# Nanobody design against a Capnocytophaga DUF4286 domain-containing protein

Target, the DUF4286 domain-containing protein from Capnocytophaga: MYIYNLTSVVSIEVQKQWLDWLKNEYALSIKNKGQIDEIRVFKILNLEKEHTYAIHHQTSSPQNLMSFIQEDIPKIQAECFRKFSDKVLMFGTELKEIEL

Starting nanobody, numbered sequentially along the chain: DVQLVESGGGLVQPGGSLRLSCAASGFTSRFYTMGWFRQAPGKEREFIGAIIVVLGLIYYADSEQGRFTISRDNSKNTLYLQMNSLRPEDTAVYYCAKRRGFLSMRDAVDYVDYWGQGTLVTVSS

Structure prediction before any mutation:
């Protein structure tokens, strides 16, 4: 299993709008392309000064992961900057599940 | 006004060390990444490493061989690049950059909002 983890540091000023965008627009638009099987959003605990979230984009296909990164991630960054400017910072990491 | 000012470049012998500084000013938000890039004569700009400022997380290019260390002085808004065991191949103009994040190491130059003017490092015997 593969995950593209998108970590987002979100200012309190736009937090509600950003969460609404995730719930009402973001997840649906990504899943409609069929490359990502599941999206989960987590709030990172014990970060006293900042509201930080992890958005997991899960797929079983390494080809779909690569297509998501090449085709969708640049658009996501541009849309996030257009909507939230410098009040949201996003950065990504690619993860592969290690079986225990 | 957003400004990035690099300093600390110069001539150094192979095997020597230099510490580069990047003073940052004029930012209205803490939600950014600062990084170091370099450009050797006739080459494209190459990513070295970066810090996610608000989180204090540092990461390096996959090609980095452990000779370079990034650090930051929060009280001075200054990013450092400590370069050790310098080789002639490290001769380049070194750039500080501010970017709105990074989405992939393959896109390291993308989304750079501001570049510094650069500081020349020459490694020569």
């Amino acid at each position: 299993m593969y995950i593209y983890n998108l970590t987002s540091v979100v200012s309190i000023e736009v937090q509600k709008q950003w969460l609404d965008w995730l719930k009402n627009e973001y997840a649906l638009s990504i899943k409609n392309k069929g490359q990502i099987d599941e999206i989960r959003v987590f709030k990172i605990l014990n970060l006293e000064k900042e509201h930080t979230y992890a958005i997991h984009h899960q797929t079983s296909s390494p080809q779909n992961l690569m297509s998501f990164i090449q085709e969708d991630i640049p658009k996501i960054q541009a849309e996030c900057f257009r909507k939230f400017s410098d009040k949201v910072l996003m950065f990504g990491t690619e993860l592969k599940e290690i079986e225990l | 006004d957003v400004q990035l000012v690099e300093s600390g470049g110069g001539l150094v012998q192979p095997g020597g060390s230099l510490r580069l500084s990047c003073a940052a000013s004029g930012f209205t938000s803490r939600f950014y990444t600062m990084g170091w890039f370099r450009q050797a004569p006739g080459k494209e700009r190459e990513f070295i490493g970066a810090i996610i400022v608000v989180l204090g997380l540092i990461y390096y290019a996959d090609s980095e061989q452990g000779r370079f260390t990034i650090s930051r002085d929060n009280s001075k808004n200054t990013l450092y690049l400590q370069m050790n065991s310098l080789r002639p191949e490290d001769t380049a103009v070194y750039y500080c950059a501010k970017r709105r994040g990074f989405l992939s190491m393959r896109d390291a130059v993308d989304y750079v909002d501001y570049w510094g003017q650069g500081t020349l490092v020459t490694v020569s015997s």

Nothing was measured experimentally; all structures and effects on binding are computed predictions.

## S29D/L103I/Y111L

The S29D/L103I/Y111L mutant ranked lower than the starting design. It added a negative charge to CDR1 and, in CDR3, reshaped an aliphatic side chain and removed an aromatic ring. Neither design could be placed reliably on the target, so contacts could not explain the loss.

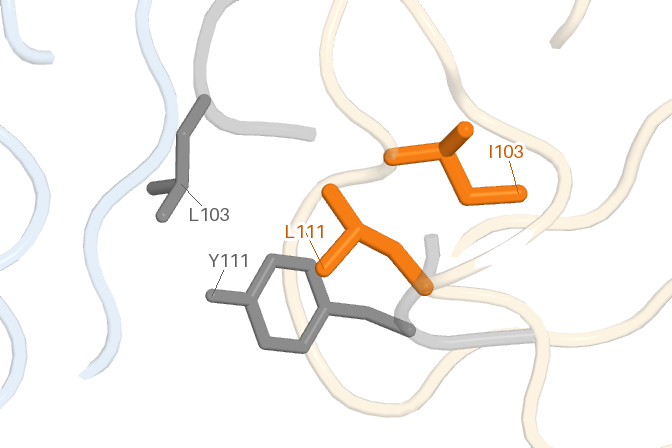
L103I/Y111L, with the old binder overlaid on the new pose and no target residue near enough to draw; close-ups show old side chains in gray, new ones in orange and target residues in blue. Each close-up shows one of several predicted models, with close polar atoms joined by dashes; the description keeps to bonds found in a majority of the models.

## I52V/R100Q/F102R

Computed binding went down with I52V/R100Q/F102R. The mutations shortened a CDR2 side chain and moved a CDR3 positive charge from position 100 to 102, replacing a ring. The pose remained uncertain.

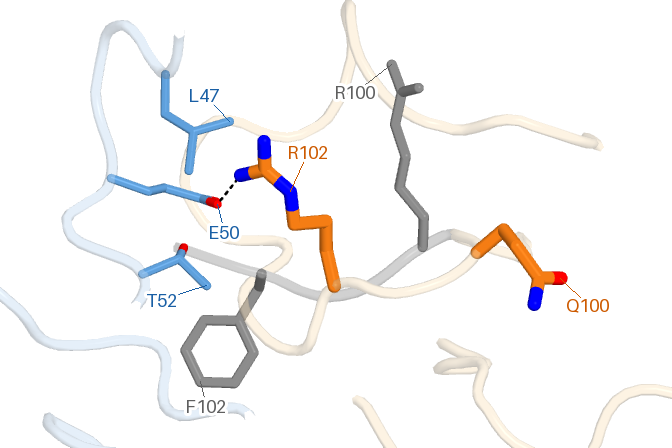
F102R/R100Q near target Leu47, Glu50 and Thr52, with the old binder overlaid on the new pose.

## F31Q/R100M/L103Y

F31Q/R100M/L103Y was a poorer predicted binder than the start. CDR1 traded a ring for an amide, while CDR3 lost a charge and gained a phenol, without producing a dependable pose.

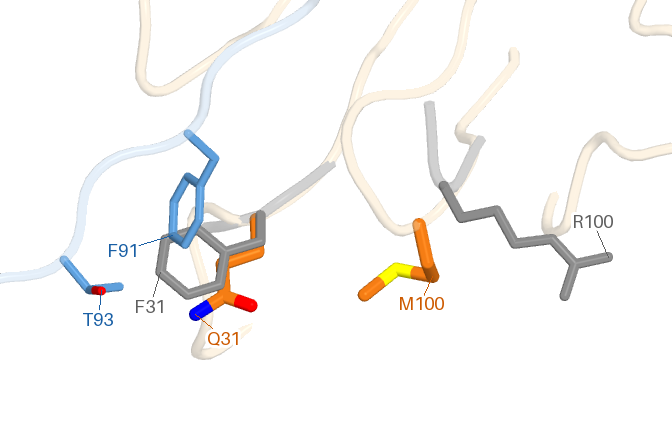
F31Q/R100M in overlay, beside target Phe91 and Thr93.

## F31K/S104N/M105P

With F31K/S104N/M105P, predicted affinity was essentially unchanged, and the start remained the running best. Lysine in CDR1, with asparagine and a backbone-restricting proline in CDR3, left the binding mode unresolved.

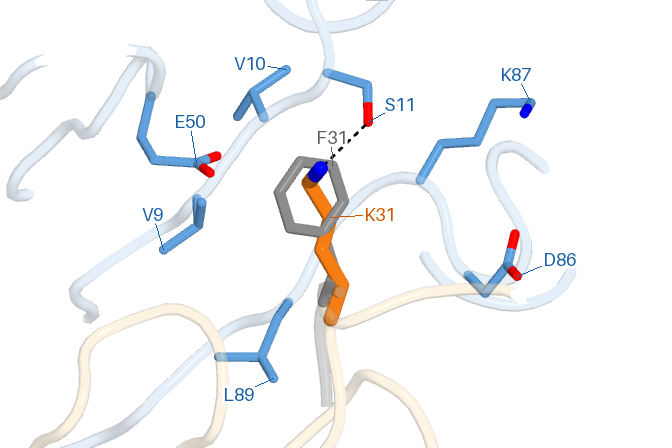
F31K among target Val9, Ser11, Glu50, Asp86 and Lys87.

## I52R/L103V/R106K

The I52R/L103V/R106K mutant was predicted to bind more weakly. It put a charge in CDR2 and shortened two CDR3 side chains, again with no trustworthy contacts to interpret.

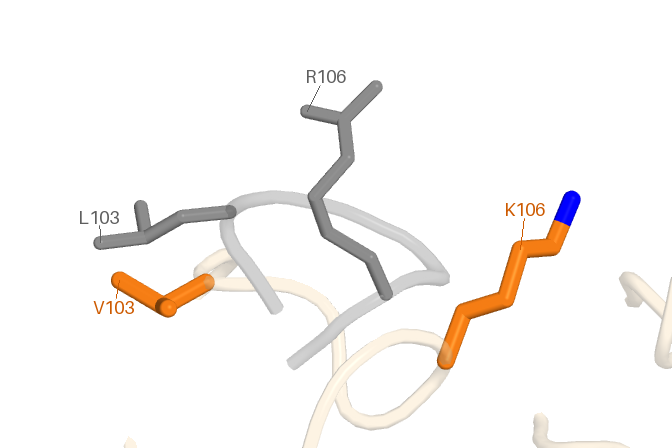
L103V/R106K in overlay, with no target residue close enough to draw.

## S29R/L55Y

Predicted affinity decreased with S29R/L55Y. Both mutations added bulk, charged in CDR1 and aromatic in CDR2, but the nanobody's placement stayed in doubt.

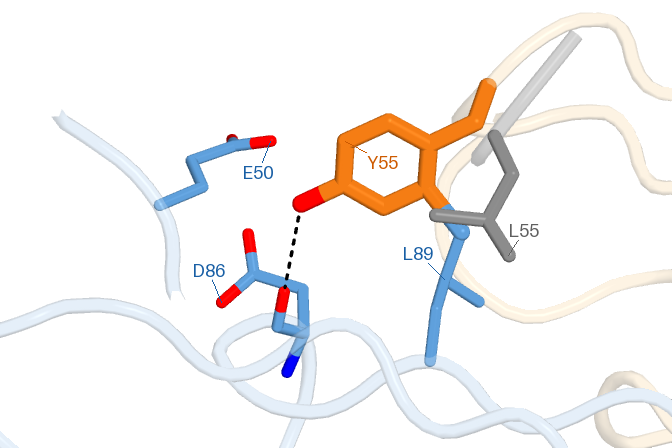
L55Y in overlay, near target Glu50, Asp86 and Leu89.

## F31S/I52L

F31S/I52L ranked below the start. It replaced a CDR1 ring with a small polar group and changed the branching of a CDR2 side chain. No reliable pose was available to show which mattered.

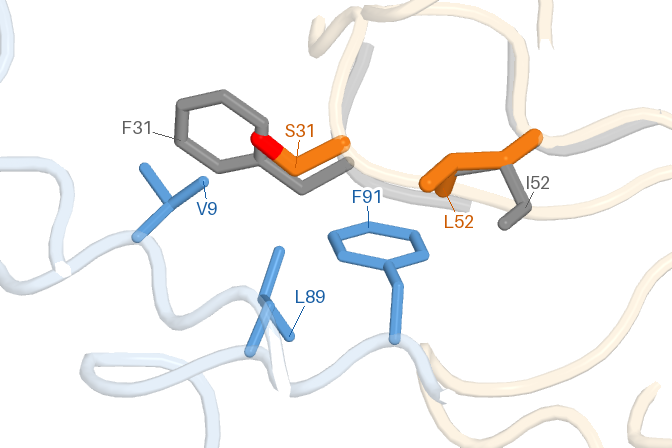
F31S/I52L in overlay, with target Val9, Leu89 and Phe91.

## R30N/I52Y/S104H

Computed binding fell with R30N/I52Y/S104H, so the start was still the running best. Removing a CDR1 charge and adding rings to CDR2 and CDR3 gave no well-defined complex.

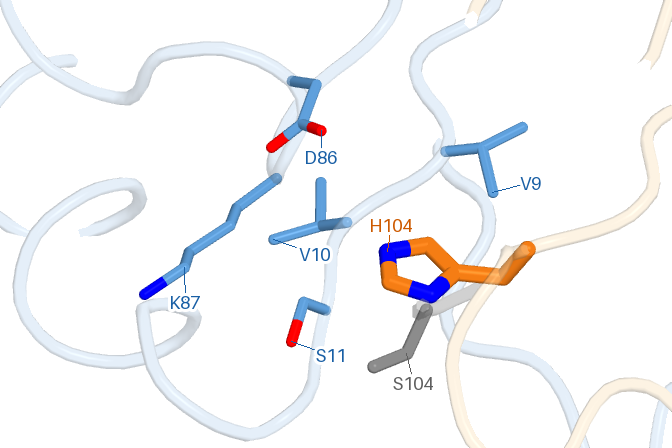
S104H in overlay, near target Val9, Ser11, Asp86 and Lys87.

## R99L/L103F/D107K

The CDR3 mutant R99L/L103F/D107K was predicted to bind more tightly and became the running best. A credible pose now emerged. In CDR1, Arg30 formed a salt bridge with target Glu50, and Phe31 lay against target Val9, Val10, Ser11, Lys87 and Val88. In CDR2, Ile52 rested on target Phe91.

The mutated residues themselves made little contact: Phe103 grazed target Met90 and Gly92, while Leu99 and Lys107 had no lasting partner on the target. An altered CDR3 conformation may have helped, but the contacts did not account for the gain.

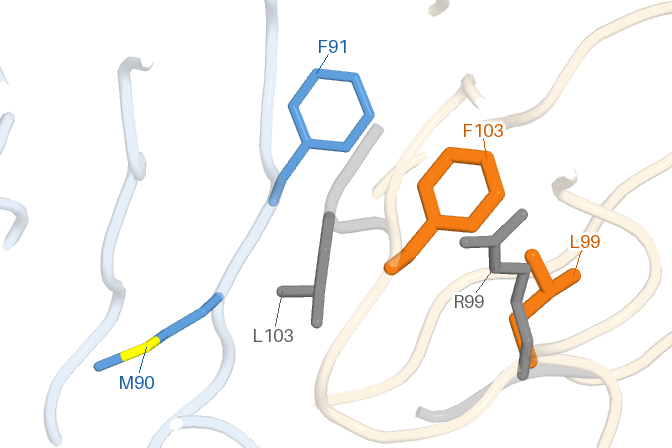
L103F/R99L in overlay, beside target Met90 and Phe91.

## R30D/F31Y/F102M

R30D/F31Y/F102M ranked about level with the running best and was not kept. Asp30 lost the salt bridge to target Glu50, as expected of a charge reversal. Tyr31 hydrogen-bonded to that glutamate instead, staying against target Val9, Ser11 and Lys87 but leaving Val10 and Val88.

Where Phe102 had only brushed target Gln77 and Met90, Met102 paired its backbone with those of Met90 and Gly92 and leaned on Phe91. Gains and losses may have cancelled.

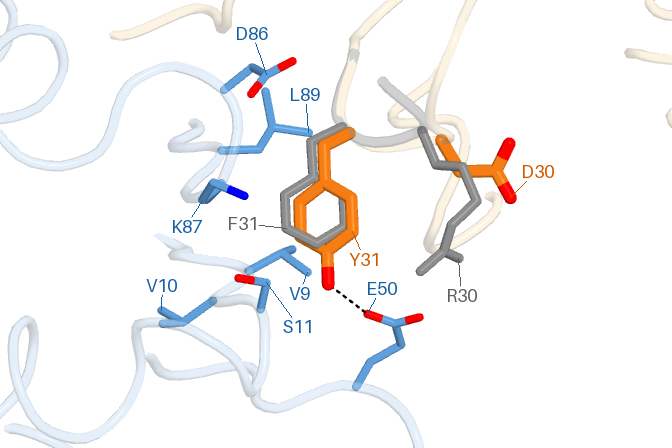
F31Y/R30D with target Val9, Ser11, Glu50 and Lys87.

## T28R/R30K/F31V

The CDR1 mutations T28R/R30K/F31V made a poorer predicted binder, and the pose became unreliable again. Thr28 had only skimmed target Asp86, but Arg30 had paired with Glu50 and Phe31 had covered the patch around Val9. Valine may have been too small for that patch, although the other mutations could equally have been responsible.

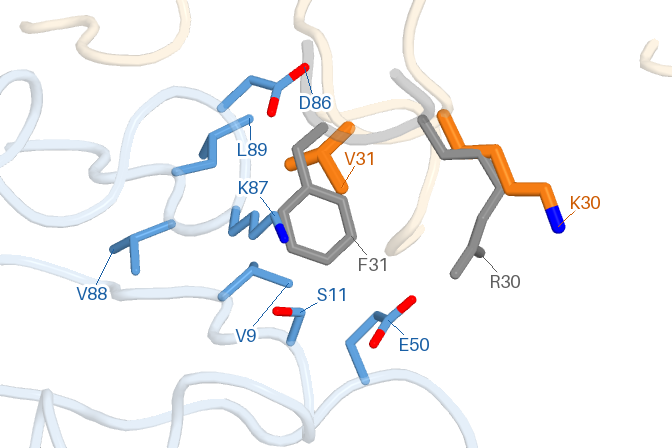
F31V/R30K near target Val9, Glu50, Lys87 and Val88.

## F31R/T33V/I52P

Predicted affinity increased greatly with F31R/T33V/I52P, which became the running best. Like the phenylalanine before it, Arg31 lay against target Val9 and Lys87. It gave up Val10, Ser11 and Val88 but added packing against Leu89, a salt bridge with Glu50 and hydrogen bonds to the backbone of Asp86 and Lys87. Arginine plausibly suited this mixed surface because its aliphatic stem can pack while its charged tip donates hydrogen bonds.

Val33 settled against target Leu89, which the more polar threonine had scarcely reached, and Pro52 retained the Phe91 contact. Elsewhere, binder Arg30 and Val54 lost target Glu50, and binder Leu55 left Val9. No single mutation could be credited with the gain.

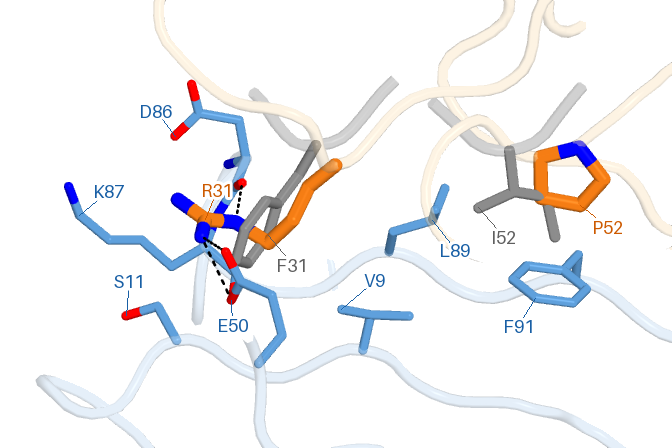
F31R/I52P with target Val9, Glu50, Asp86, Lys87, Leu89 and Phe91.

## R31F/V33T/F103L

Restoring three starting residues with R31F/V33T/F103L sent computed binding sharply down. Phe31 covered the target's Val9 patch but could not reproduce arginine's salt bridge or hydrogen bonds, and Thr33 met target Phe91 instead of Leu89. The earlier contacts of binder Arg30, Val54 and Leu55 returned without making up the loss.

In the running best, Phe103 had come to lie against target Leu6, Ile73, Gln77 and Met90, with its backbone hydrogen-bonded to Tyr4. Leu103 kept that bond but lost Leu6 and Met90, suggesting that the larger ring better spanned the space between helix and sheet.

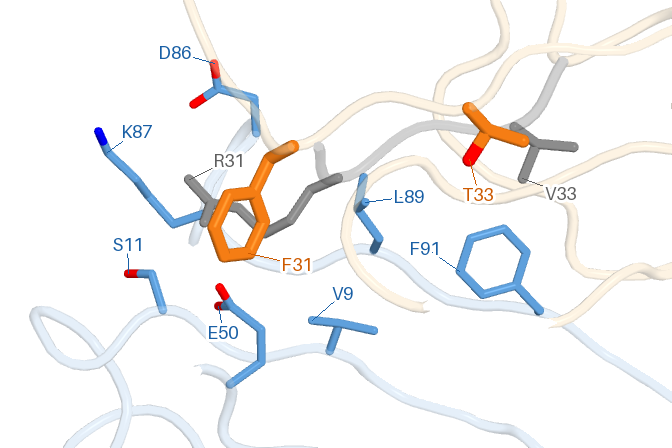
R31F/V33T with target Val9, Glu50, Lys87, Leu89 and Phe91.

## M105P/K107D

M105P/K107D ranked higher and was carried forward as the running best. Neither methionine nor proline at CDR3 position 105 made sustained contact with the target. Lys107 had hydrogen-bonded to the backbone of target Gln70, whereas Asp107 had no steady target partner.

Between them, however, binder Arg106 gained a salt bridge with target Glu94. The benefit may therefore have been indirect, with a stiffer loop or a changed neighbouring charge positioning the arginine.

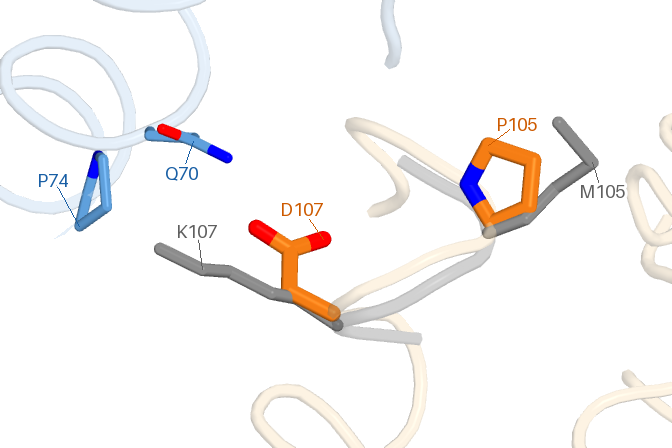
K107D/M105P near target Gln70 and Pro74.

## R31F/L99Q/F103L

The R31F/L99Q/F103L mutant was predicted to bind far more weakly. Phe31 again offered packing without the polar bonds to target Glu50, Asp86 and Lys87. Leu103 lost the Tyr4 bond and all of phenylalanine's packing partners, touching target Phe91 instead. Binder Tyr59 moved from target Gly92 to Thr93, losing its hydrogen bond, while Leu55 regained target Val9.

Position 99 had no stable target contact either way. This and the earlier large loss shared R31F/F103L, which implicated that pair without separating their effects.

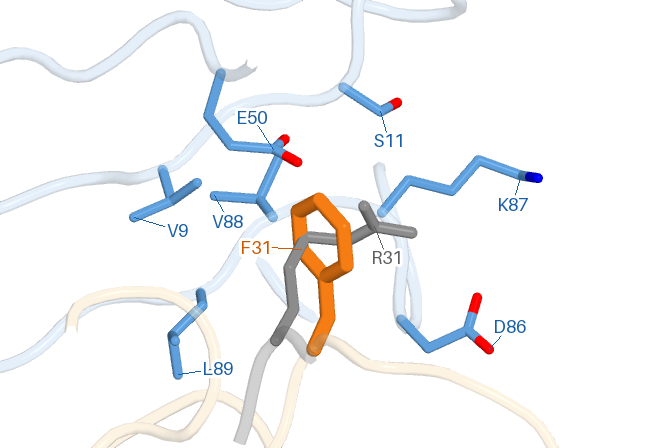
R31F among target Val9, Ser11, Glu50, Asp86, Lys87 and Leu89.

## P52I/G101N/R106N

P52I/G101N/R106N ranked far lower than the running best. Ile52 still met target Phe91, but Asn106 reduced the Glu94 salt bridge to a hydrogen bond. Gly101 had lightly contacted target Leu89 and Met90; Asn101 pressed against Asp86 and Leu89 and hydrogen-bonded to the backbone of Asp86 and Met90.

These additions came with a shifted pose. Binder Phe102 lost its backbone pairing with target Met90, and Tyr59 lost its hold on target Gly92, though new packing appeared against target Leu6, Val9 and Thr93. A side chain at 101 may have displaced CDR3 along the target strand, but its effect was not isolated.

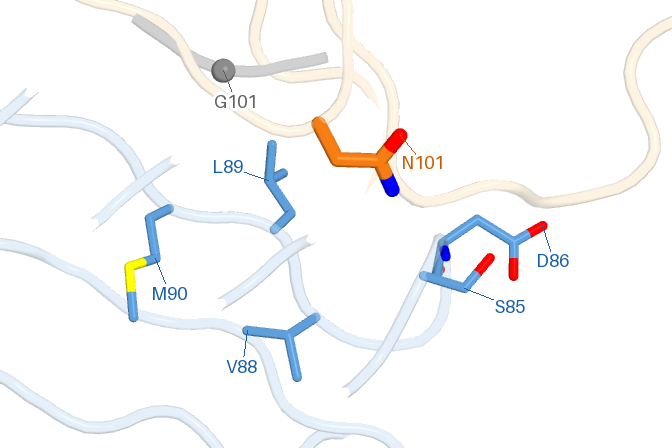
G101N with target Ser85, Asp86, Val88, Leu89 and Met90.

## The final design and what the target favors

The best design overall was the M105P/K107D mutant, which ranked far above the start and had a confidently modelled interface. It carried F31R/T33V/I52P/R99L/L103F/M105P, with position 107 back at its original aspartate.

Final sequence: DVQLVESGGGLVQPGGSLRLSCAASGFTSRRYVMGWFRQAPGKEREFIGAIPVVLGLIYYADSEQGRFTISRDNSKNTLYLQMNSLRPEDTAVYYCAKLRGFFSPRDAVDYVDYWGQGTLVTVSS

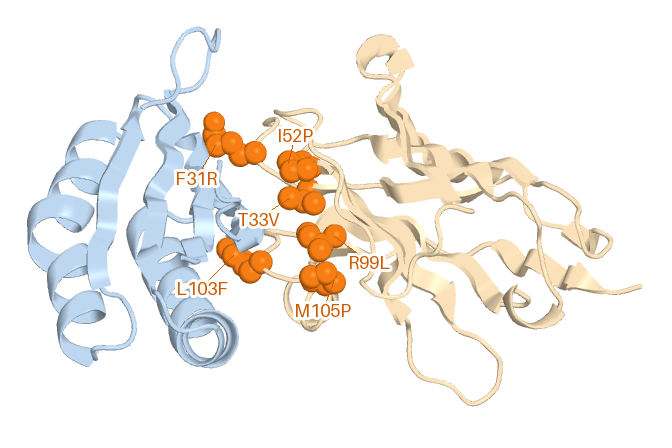
The final complex, with the target in pale blue, the binder in pale orange and side chains that differ from the start as orange spheres.

The predictions favored a binder that followed the target strand from Leu89 to Glu94. At the centre, binder Phe102 paired backbone to backbone with target Met90 and Gly92, a role methionine could also fill. A large hydrophobic ring at 103 reached target Leu6, Ile73, Gln77 and Met90. Nonpolar Pro52 and Leu55 covered target Phe91, Tyr59 hydrogen-bonded to target Gly92, and Tyr111 rested on target Gln77. Arginines secured the flanks: Arg31 at target Glu50 and the Asp86–Lys87 backbone, and Arg106 at target Glu94.

The predictions disfavored combinations that put a purely hydrophobic residue at 31 with a smaller one at 103, or that replaced Pro52 and Gly101 while neutralizing 106. Because mutations always came in groups, these preferences remain inferences. Extra contacts did not improve predicted binding when the polar anchors or the backbone pairing were lost along the way.